User: The binder covers a surface of helices, an adjoining strand and nearby loops on a RapZ C-terminal domain-containing protein from Kitasatospora.

Target sequence: MRPTINIISLGLGHAPAPRTDVPVIDMRPFRDPHVTPDMRNRTALDDDITTHVLNTPGVREHLDAAVAEIVSYATGPGRHQDTITVVTACVGGRHRAPAAAWRIGALLSNKGWDVNVDHRDLHRPVIER

Starting minibinder: MIKILKKIFKAGKKNKDSRFYKFFMKQFKKSPEDIQVMILGSFIRETYDEQGKEIGISLKEVAELLKFLSKLYKSGDKEEFEKYKKLFLEN

Here is the predicted structure of the unmutated complex.
Amino acid sequence: MRPTINIISLGLGHAPAPRTDVPVIDMRPFRDPHVTPDMRNRTALDDDITTHVLNTPGVREHLDAAVAEIVSYATGPGRHQDTITVVTACVGGRHRAPAAAWRIGALLSNKGWDVNVDHRDLHRPVIER
Amino acid sequence: MIKILKKIFKAGKKNKDSRFYKFFMKQFKKSPEDIQVMILGSFIRETYDEQGKEIGISLKEVAELLKFLSKLYKSGDKEEFEKYKKLFLEN
Repeated sequence: MRPTINIISLGLGHAPAPRTDVPVIDMRPFRDPHVTPDMRNRTALDDDITTHVLNTPGVREHLDAAVAEIVSYATGPGRHQDTITVVTACVGGRHRAPAAAWRIGALLSNKGWDVNVDHRDLHRPVIER
Repeated sequence: MIKILKKIFKAGKKNKDSRFYKFFMKQFKKSPEDIQVMILGSFIRETYDEQGKEIGISLKEVAELLKFLSKLYKSGDKEEFEKYKKLFLEN
């Protein structure tokens, strides 16, 4: 049986830190569209935020590479695991990380994998720093 | 808007045995309403990426649909928004 893929989106600015034994798909290098107070309180729940994240140069390629790595591990060294857990991360866990999790989940499910997505920090307060 | 949405939902729900359909339906049913909005947006976007050319829907039409749903949800009109949730949950 193929492993189930668990994707957890989170903000690295929120405790607890992710487990050190799971791979992290880091979205922090990609520009956050967050430039005004109104935009700061918005999340990946808005279509323009999620669309903007996914259209940011380099993001789709980054996520395609992540999917390829997950598939490679899940069909190779990890093929006998019941589950494989990966994390998508940004600072606040409200914009880039959730968008990435849905994209990766959709791509993996289209490839025939059983996938769960959980958004740990989507409803947490905006980080004021 | 509802005609375009029905086309996309029909396309994305074409194979109910697919892991794509099952993934989105499972996530939708377990989620609170604000996450459900995001799931609808993602389902629409991913269906378009896979099948948009085949079903004759343009990128502009998808963008307008996503903008419409986001504005509808933000408006707080829960009764109207329920119609679109029902369309997603229906066959």

How does it sit there?

Advisor: Binder helix 2 lies across the target's W102 helix and V115–D118 strand. Helix 3 runs beside W102, and helix 4 approaches the acidic D46–D48 stretch. All structures and binding outcomes here come from computation, not experiment. Each design is compared with its parent, the best so far.

User: Binder M38, in helix 3, packs against target A44, L45, P98 and W102. Is predicted binding gained or reduced with M38V?

Advisor: Reduced. Valine keeps L45 and W102 but loses A44 and P98, probably because it is too short to fill this hydrophobic hollow.

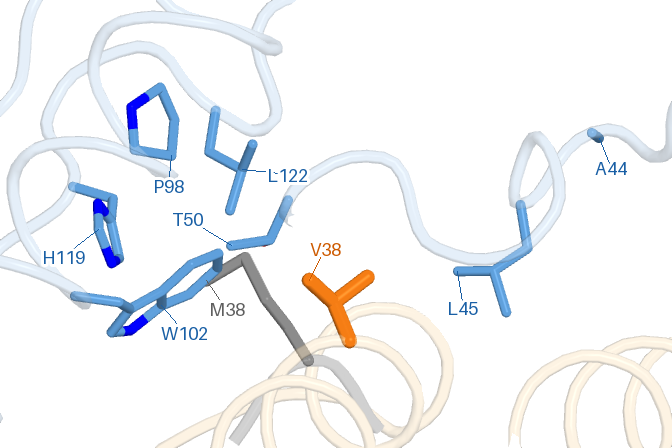
M38V near target L45, P98 and W102, with the old side chain gray, the new orange and target residues blue. In every panel, a dashed line is a polar contact in that particular model; only those that persist from model to model count as bonds in the text.

User: In helix 4, L66 rests against target D47. Is L66R predicted to be deleterious to binding?

Advisor: Yes, severely. No reliable binding pose emerges. Arginine might seem suited to an acidic neighbor, but may be too long to fit here.

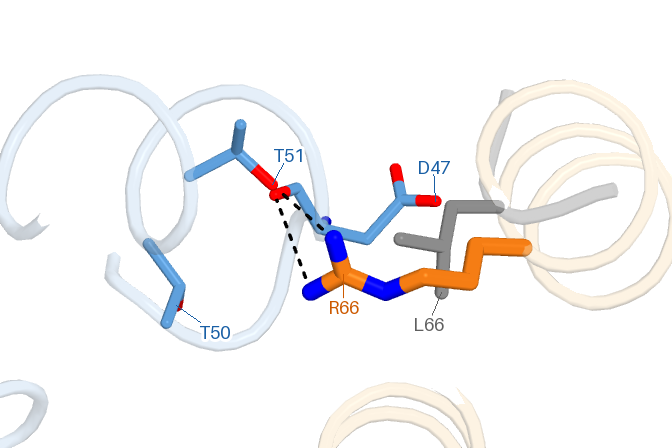
L66R with target D47, T50 and T51.

User: Helix 3's I39 leans on target W102. Is I39M a predicted upgrade or downgrade?

Advisor: A large downgrade, leaving the binder's placement uncertain. Both residues are hydrophobic, so isoleucine's compact, branched shape probably matters.

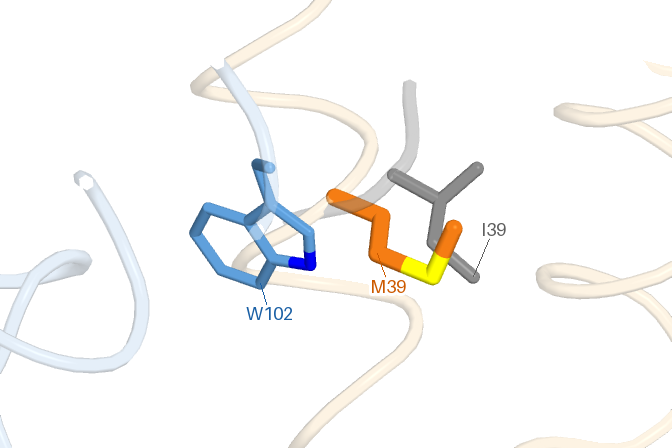
I39M with target W102.

User: S70, in helix 4, touches target D47. Does S70R gain or lose predicted binding?

Advisor: It loses. Arginine forms a salt bridge with D47 and touches D46, but the binder shifts, breaking helix 2's contacts with target G112, N110 and D118. Those distant losses seem to outweigh the new charge pair.

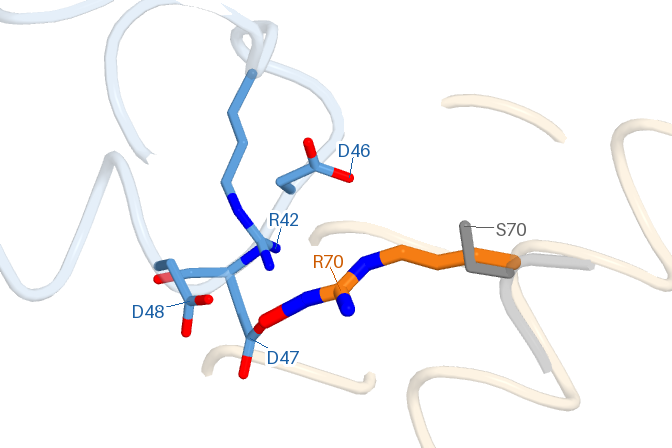
S70R near target D46, D47 and D48, with the old binder laid onto the new pose.

User: Next come I35G, S42I, R45N and E50R, all in helix 3. I35 packs on target L122 and H123, R45 touches T50 and hydrogen-bonds to T51, and S42 and E50 graze W102 and N110, respectively. Is the set expected to harm binding?

Advisor: Yes. I42 packs against target T50, A99 and W102, and R50 against N110. But G35 makes little contact, N45 trades its partners for L54, and binder K74 loses its salt bridge to D46. The losses may dominate, though no single mutation can be blamed.

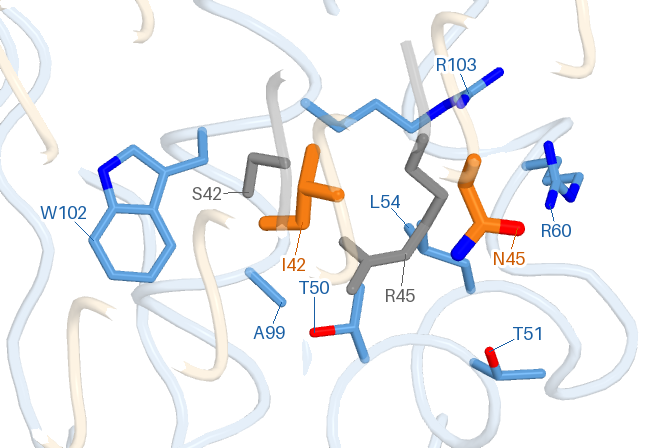
R45N and S42I near target T50, T51, L54 and W102.

User: Helix 2's F20 contacts target N110, helix 3's V37 brushes L45, S70 meets D47, and loop residue G76 has no steady partner. Do F20P, V37Y, S70K and G76P make a predicted upgrade or downgrade?

Advisor: A steep downgrade, with no dependable pose. Proline could disrupt helix 2, but the other mutations may contribute too.

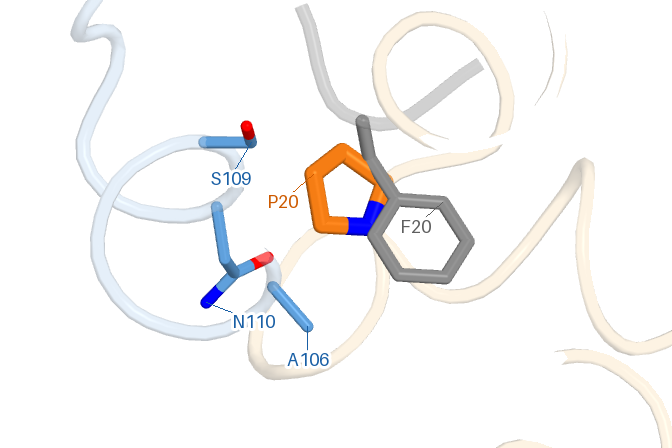
F20P with target A106, S109 and N110.

User: R19, in helix 2, lies against target S109, G112 and W113 and hydrogen-bonds to G112's backbone. Is modelled binding gained or reduced with R19D?

Advisor: Greatly reduced, and the binder finds no convincing position. Aspartate lacks arginine's reach and hydrogen-bond donors, and may repel nearby target D114.

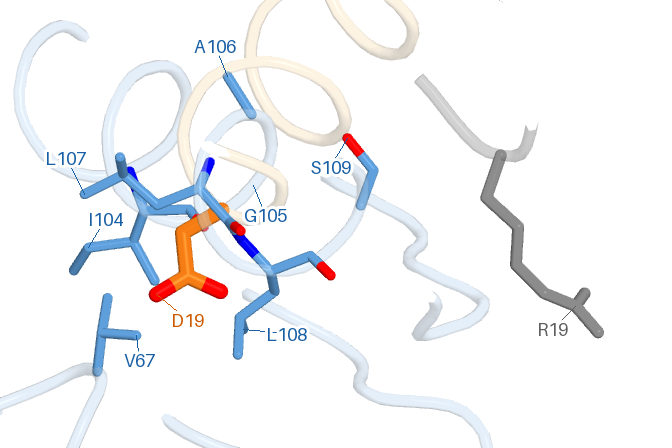
R19D laid onto the parent's pose, near target G105, A106 and S109.

User: Helix 2's F23 nestles among target W102, G105, A106, S109, V115 and V117. Is F23Y deleterious in the predictions?

Advisor: Yes, strongly. The complex can't be modelled with confidence. This largely nonpolar pocket probably has neither room nor a partner for the added hydroxyl.

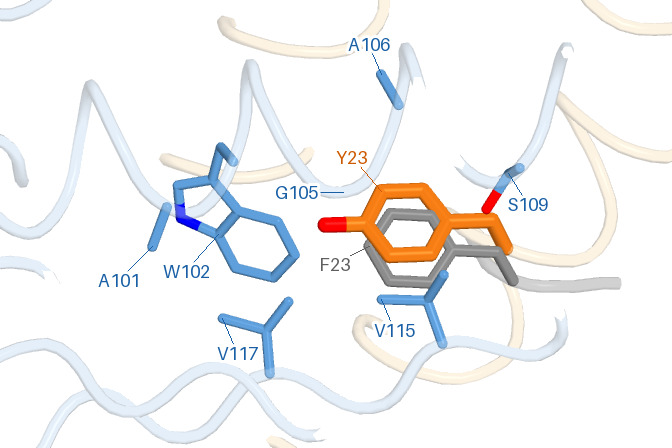
F23Y among target W102, G105, S109, V115 and V117.

User: Binder E50 only skims target N110. Is E50Q a predicted step up or down?

Advisor: A step up, and it becomes the parent. Q50 still hardly touches N110, while binder Q27 gains a hydrogen bond to target V117's backbone and M38 reaches L122. Shedding a negative charge may help, but the local contacts don't explain the gain.

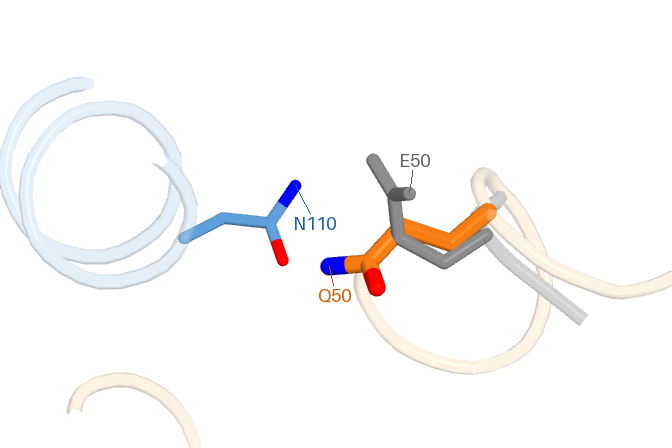
E50Q with target N110.

User: L66 still rests on target D47. Is predicted binding gained or reduced with L66N?

Advisor: Reduced, so leucine stays. Asparagine keeps the contact and adds a hydrogen bond to D47. The contacts offer no clear reason for the decline.

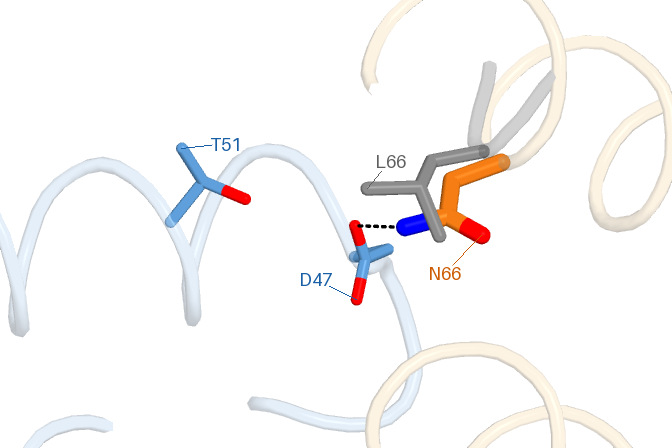
L66N with target D47 and T51.

User: Helix 2's Q27 packs against target W102 and V117, besides making that backbone hydrogen bond. Is Q27E predicted to hurt?

Advisor: Yes. Glutamate keeps only W102, and binder M38, S42 and E46 each lose a contact. Unlike glutamine, it cannot donate a hydrogen bond, and its charge probably suits this nonpolar spot poorly.

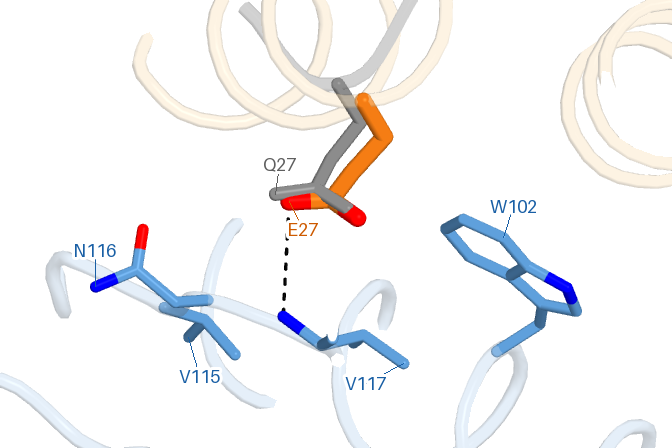
Q27E with target W102, V115, N116 and V117.

User: Back to F23, in its pocket between target W102 and V115. Is F23H an expected upgrade or downgrade?

Advisor: A major downgrade, without a trustworthy pose. Histidine is smaller than tyrosine but also polar, which suggests that the pocket needs a nonpolar ring.

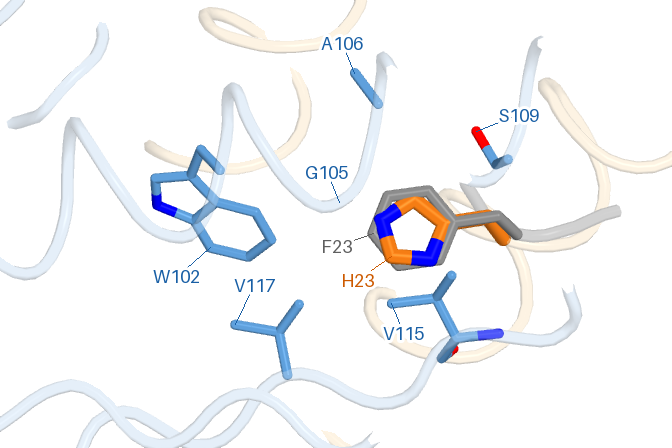
F23H among target W102, G105, S109, V115 and V117.

User: Now take F23T, K30R, L66W and K74V. F23 fills that pocket, helix 2's K30 grazes target N116 and V117, L66 touches D47, and helix 4's K74 pairs with D46 near the like-charged R42. Does predicted binding rise or fall?

Advisor: It falls sharply, and no clear docking remains. Losing the F23 ring is a plausible cause, though its effect can't be separated from the rest.

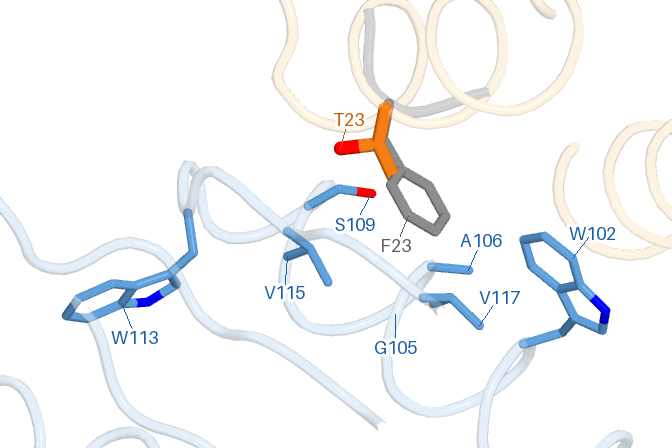
F23T laid onto the parent's pose, near target W102, V115 and V117.

User: In helix 3, D34 touches target L45 and hydrogen-bonds to H123, I35 lightly brushes L45, W102, L122 and H123, G41 grazes D47, and D49 forms salt bridges with R60 and R103. Are D34K, I35E, G41N and D49E together predicted to be deleterious?

Advisor: No, they are advantageous, and all enter the parent. K34 packs against target L45 and H123, E35 against L122, N41 still grazes D47, and E49 keeps only the R60 bridge. Binder S70 gains a hydrogen bond to D47's backbone. A closer fit along the L122–H123 loop may help, but the credit belongs to the set.

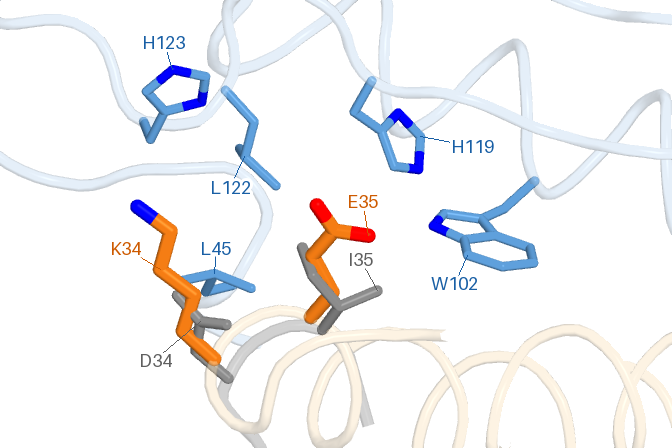
I35E and D34K near target L45, L122 and H123.

User: F20 touches target N110, E35 touches L122, and L66 touches D47. Helix 2's K26 pairs with D114 and hydrogen-bonds to N116 and V115's backbone. Are F20I, K26H, E35P and L66I a modelled upgrade or downgrade?

Advisor: A downgrade. I20 and P35 keep their partners and I66 moves to target D48, but H26 merely grazes N116. The pose shifts, and binder R19, Q27 and K34 lose W113, W102 and H123, respectively. Losing lysine's polar network is one possible cause.

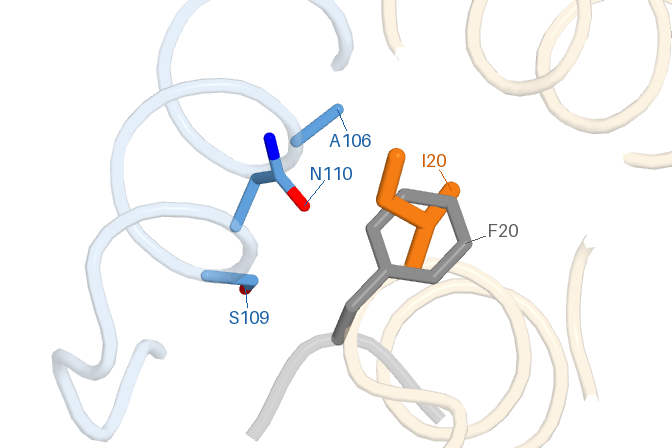
F20I with target A106, S109 and N110.

User: With F20 against target N110, is predicted binding gained or reduced by F20V alone?

Advisor: Reduced. Valine still touches N110 and binder F23 regains A106, but R19 leaves W113 for N110, as in the design containing F20I. The larger ring may help hold this end of helix 2 in position.

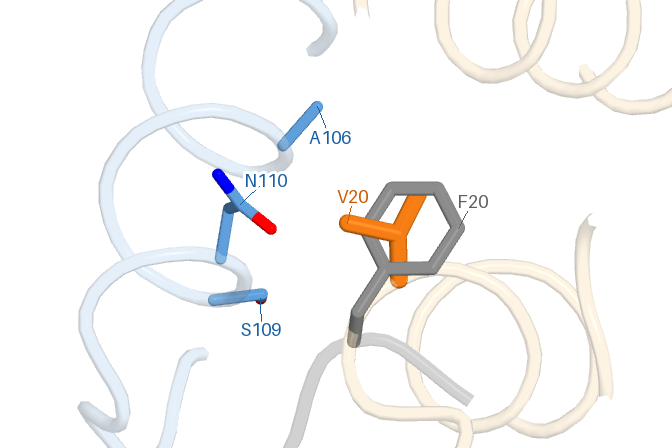
F20V with target A106, S109 and N110.

User: In the current parent, L66 lies against target D47. Is L66N expected to be deleterious here?

Advisor: No, it is advantageous and is carried forward. N66 now touches target D48 and hydrogen-bonds to T51. Binder R19 reaches D114 and K34 bonds to L122's backbone, although K34 nears the like-charged R94 and M38, R45 and S70 each lose a contact. The same mutation fared worse earlier, so the helix 3 mutations probably let asparagine find better partners.

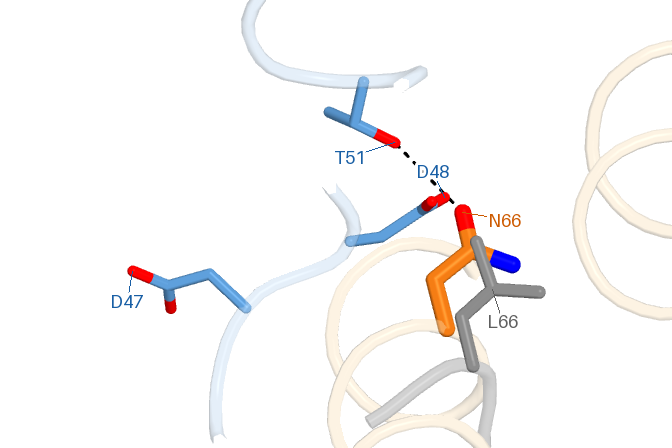
L66N with target D47, D48 and T51.

User: R19 spans target S109 and G112–D114, F20 meets N110, Q27 holds W102 and V117, and E35 touches H119 and L122 and hydrogen-bonds to H123. Are R19Q, F20W, Q27F and E35D a predicted upgrade or downgrade?

Advisor: A large downgrade, with no credible pose. Bulkier rings may crowd the interface while shorter side chains miss their partners, but the cause isn't isolated.

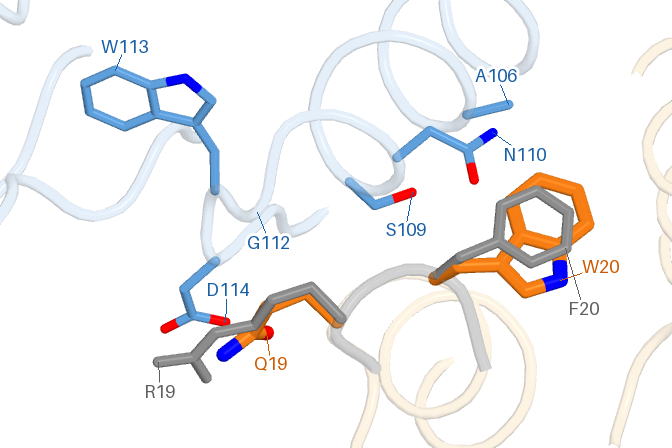
R19Q and F20W near target S109, N110, W113 and D114.

User: Helix 1's K3 has no steady target contact, F20 touches N110, and Q50 now hydrogen-bonds to it. R45 pairs with D48, touches T50 and L54, and hydrogen-bonds to T51. Is predicted binding gained or reduced with K3E, F20A, R45I and Q50N?

Advisor: Greatly reduced. E3 stays clear, and A20's backbone bonds to target N110. I45 packs against T50, T51 and L54 without arginine's polar bonds, and N50 scarcely reaches N110. Binder R19 loses W113 and D114, and Q27 its backbone bond. These combined losses probably outweigh new contacts, such as E49's salt bridge to R103.

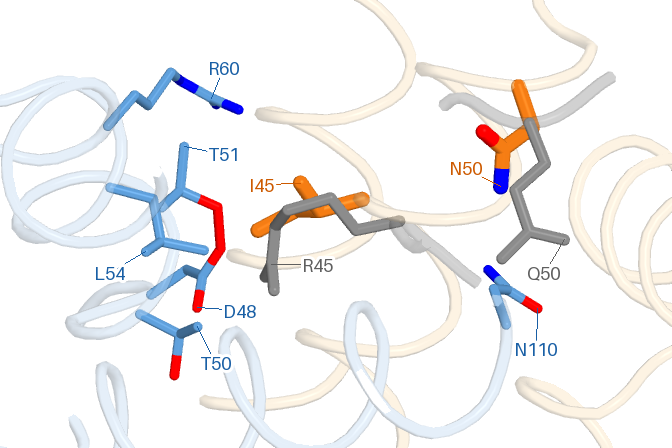
R45I and Q50N near target D48, T51, L54 and N110.

User: Which design is best overall?

Advisor: The one carrying D34K, I35E, G41N, D49E, E50Q and L66N. It is predicted to bind far better than the start, with a confidently modelled interface.

Its sequence: MIKILKKIFKAGKKNKDSRFYKFFMKQFKKSPEKEQVMILNSFIRETYEQQGKEIGISLKEVAELNKFLSKLYKSGDKEEFEKYKKLFLEN

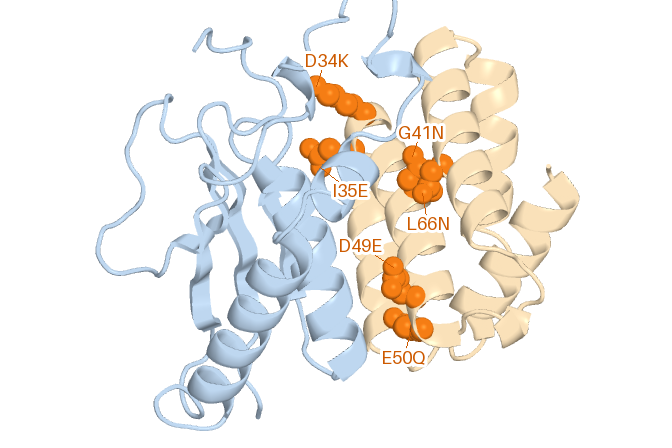
The final complex, with the target pale blue, the binder pale orange and side chains that differ from the start as orange spheres.

User: What does this target want from a binder?

Advisor: The predictions favor a closely fitted hydrophobic center around target W102, made by binder F23, a long M38 and a branched I39. Along helix 2, they favor arginine at 19 reaching target G112–D114, phenylalanine at 20 against N110, and neutral glutamine at 27 bonding to V117's backbone.

Around that center, the best model uses polar side chains. Binder K26, R45, E46 and E49 pair with target D114, D48, R103 and R60, respectively, while K34 and E35 meet the L122–H123 loop, though none is tested alone. Glutamine is preferred to glutamate at 50, and asparagine at 66 is favored only in the parent with the altered helix 3.

The predictions argue against polar rings at 23, acids at 19 or 27, valine at 20 or 38, methionine at 39, and arginine at 66 or 70, even beside the target's acidic patch.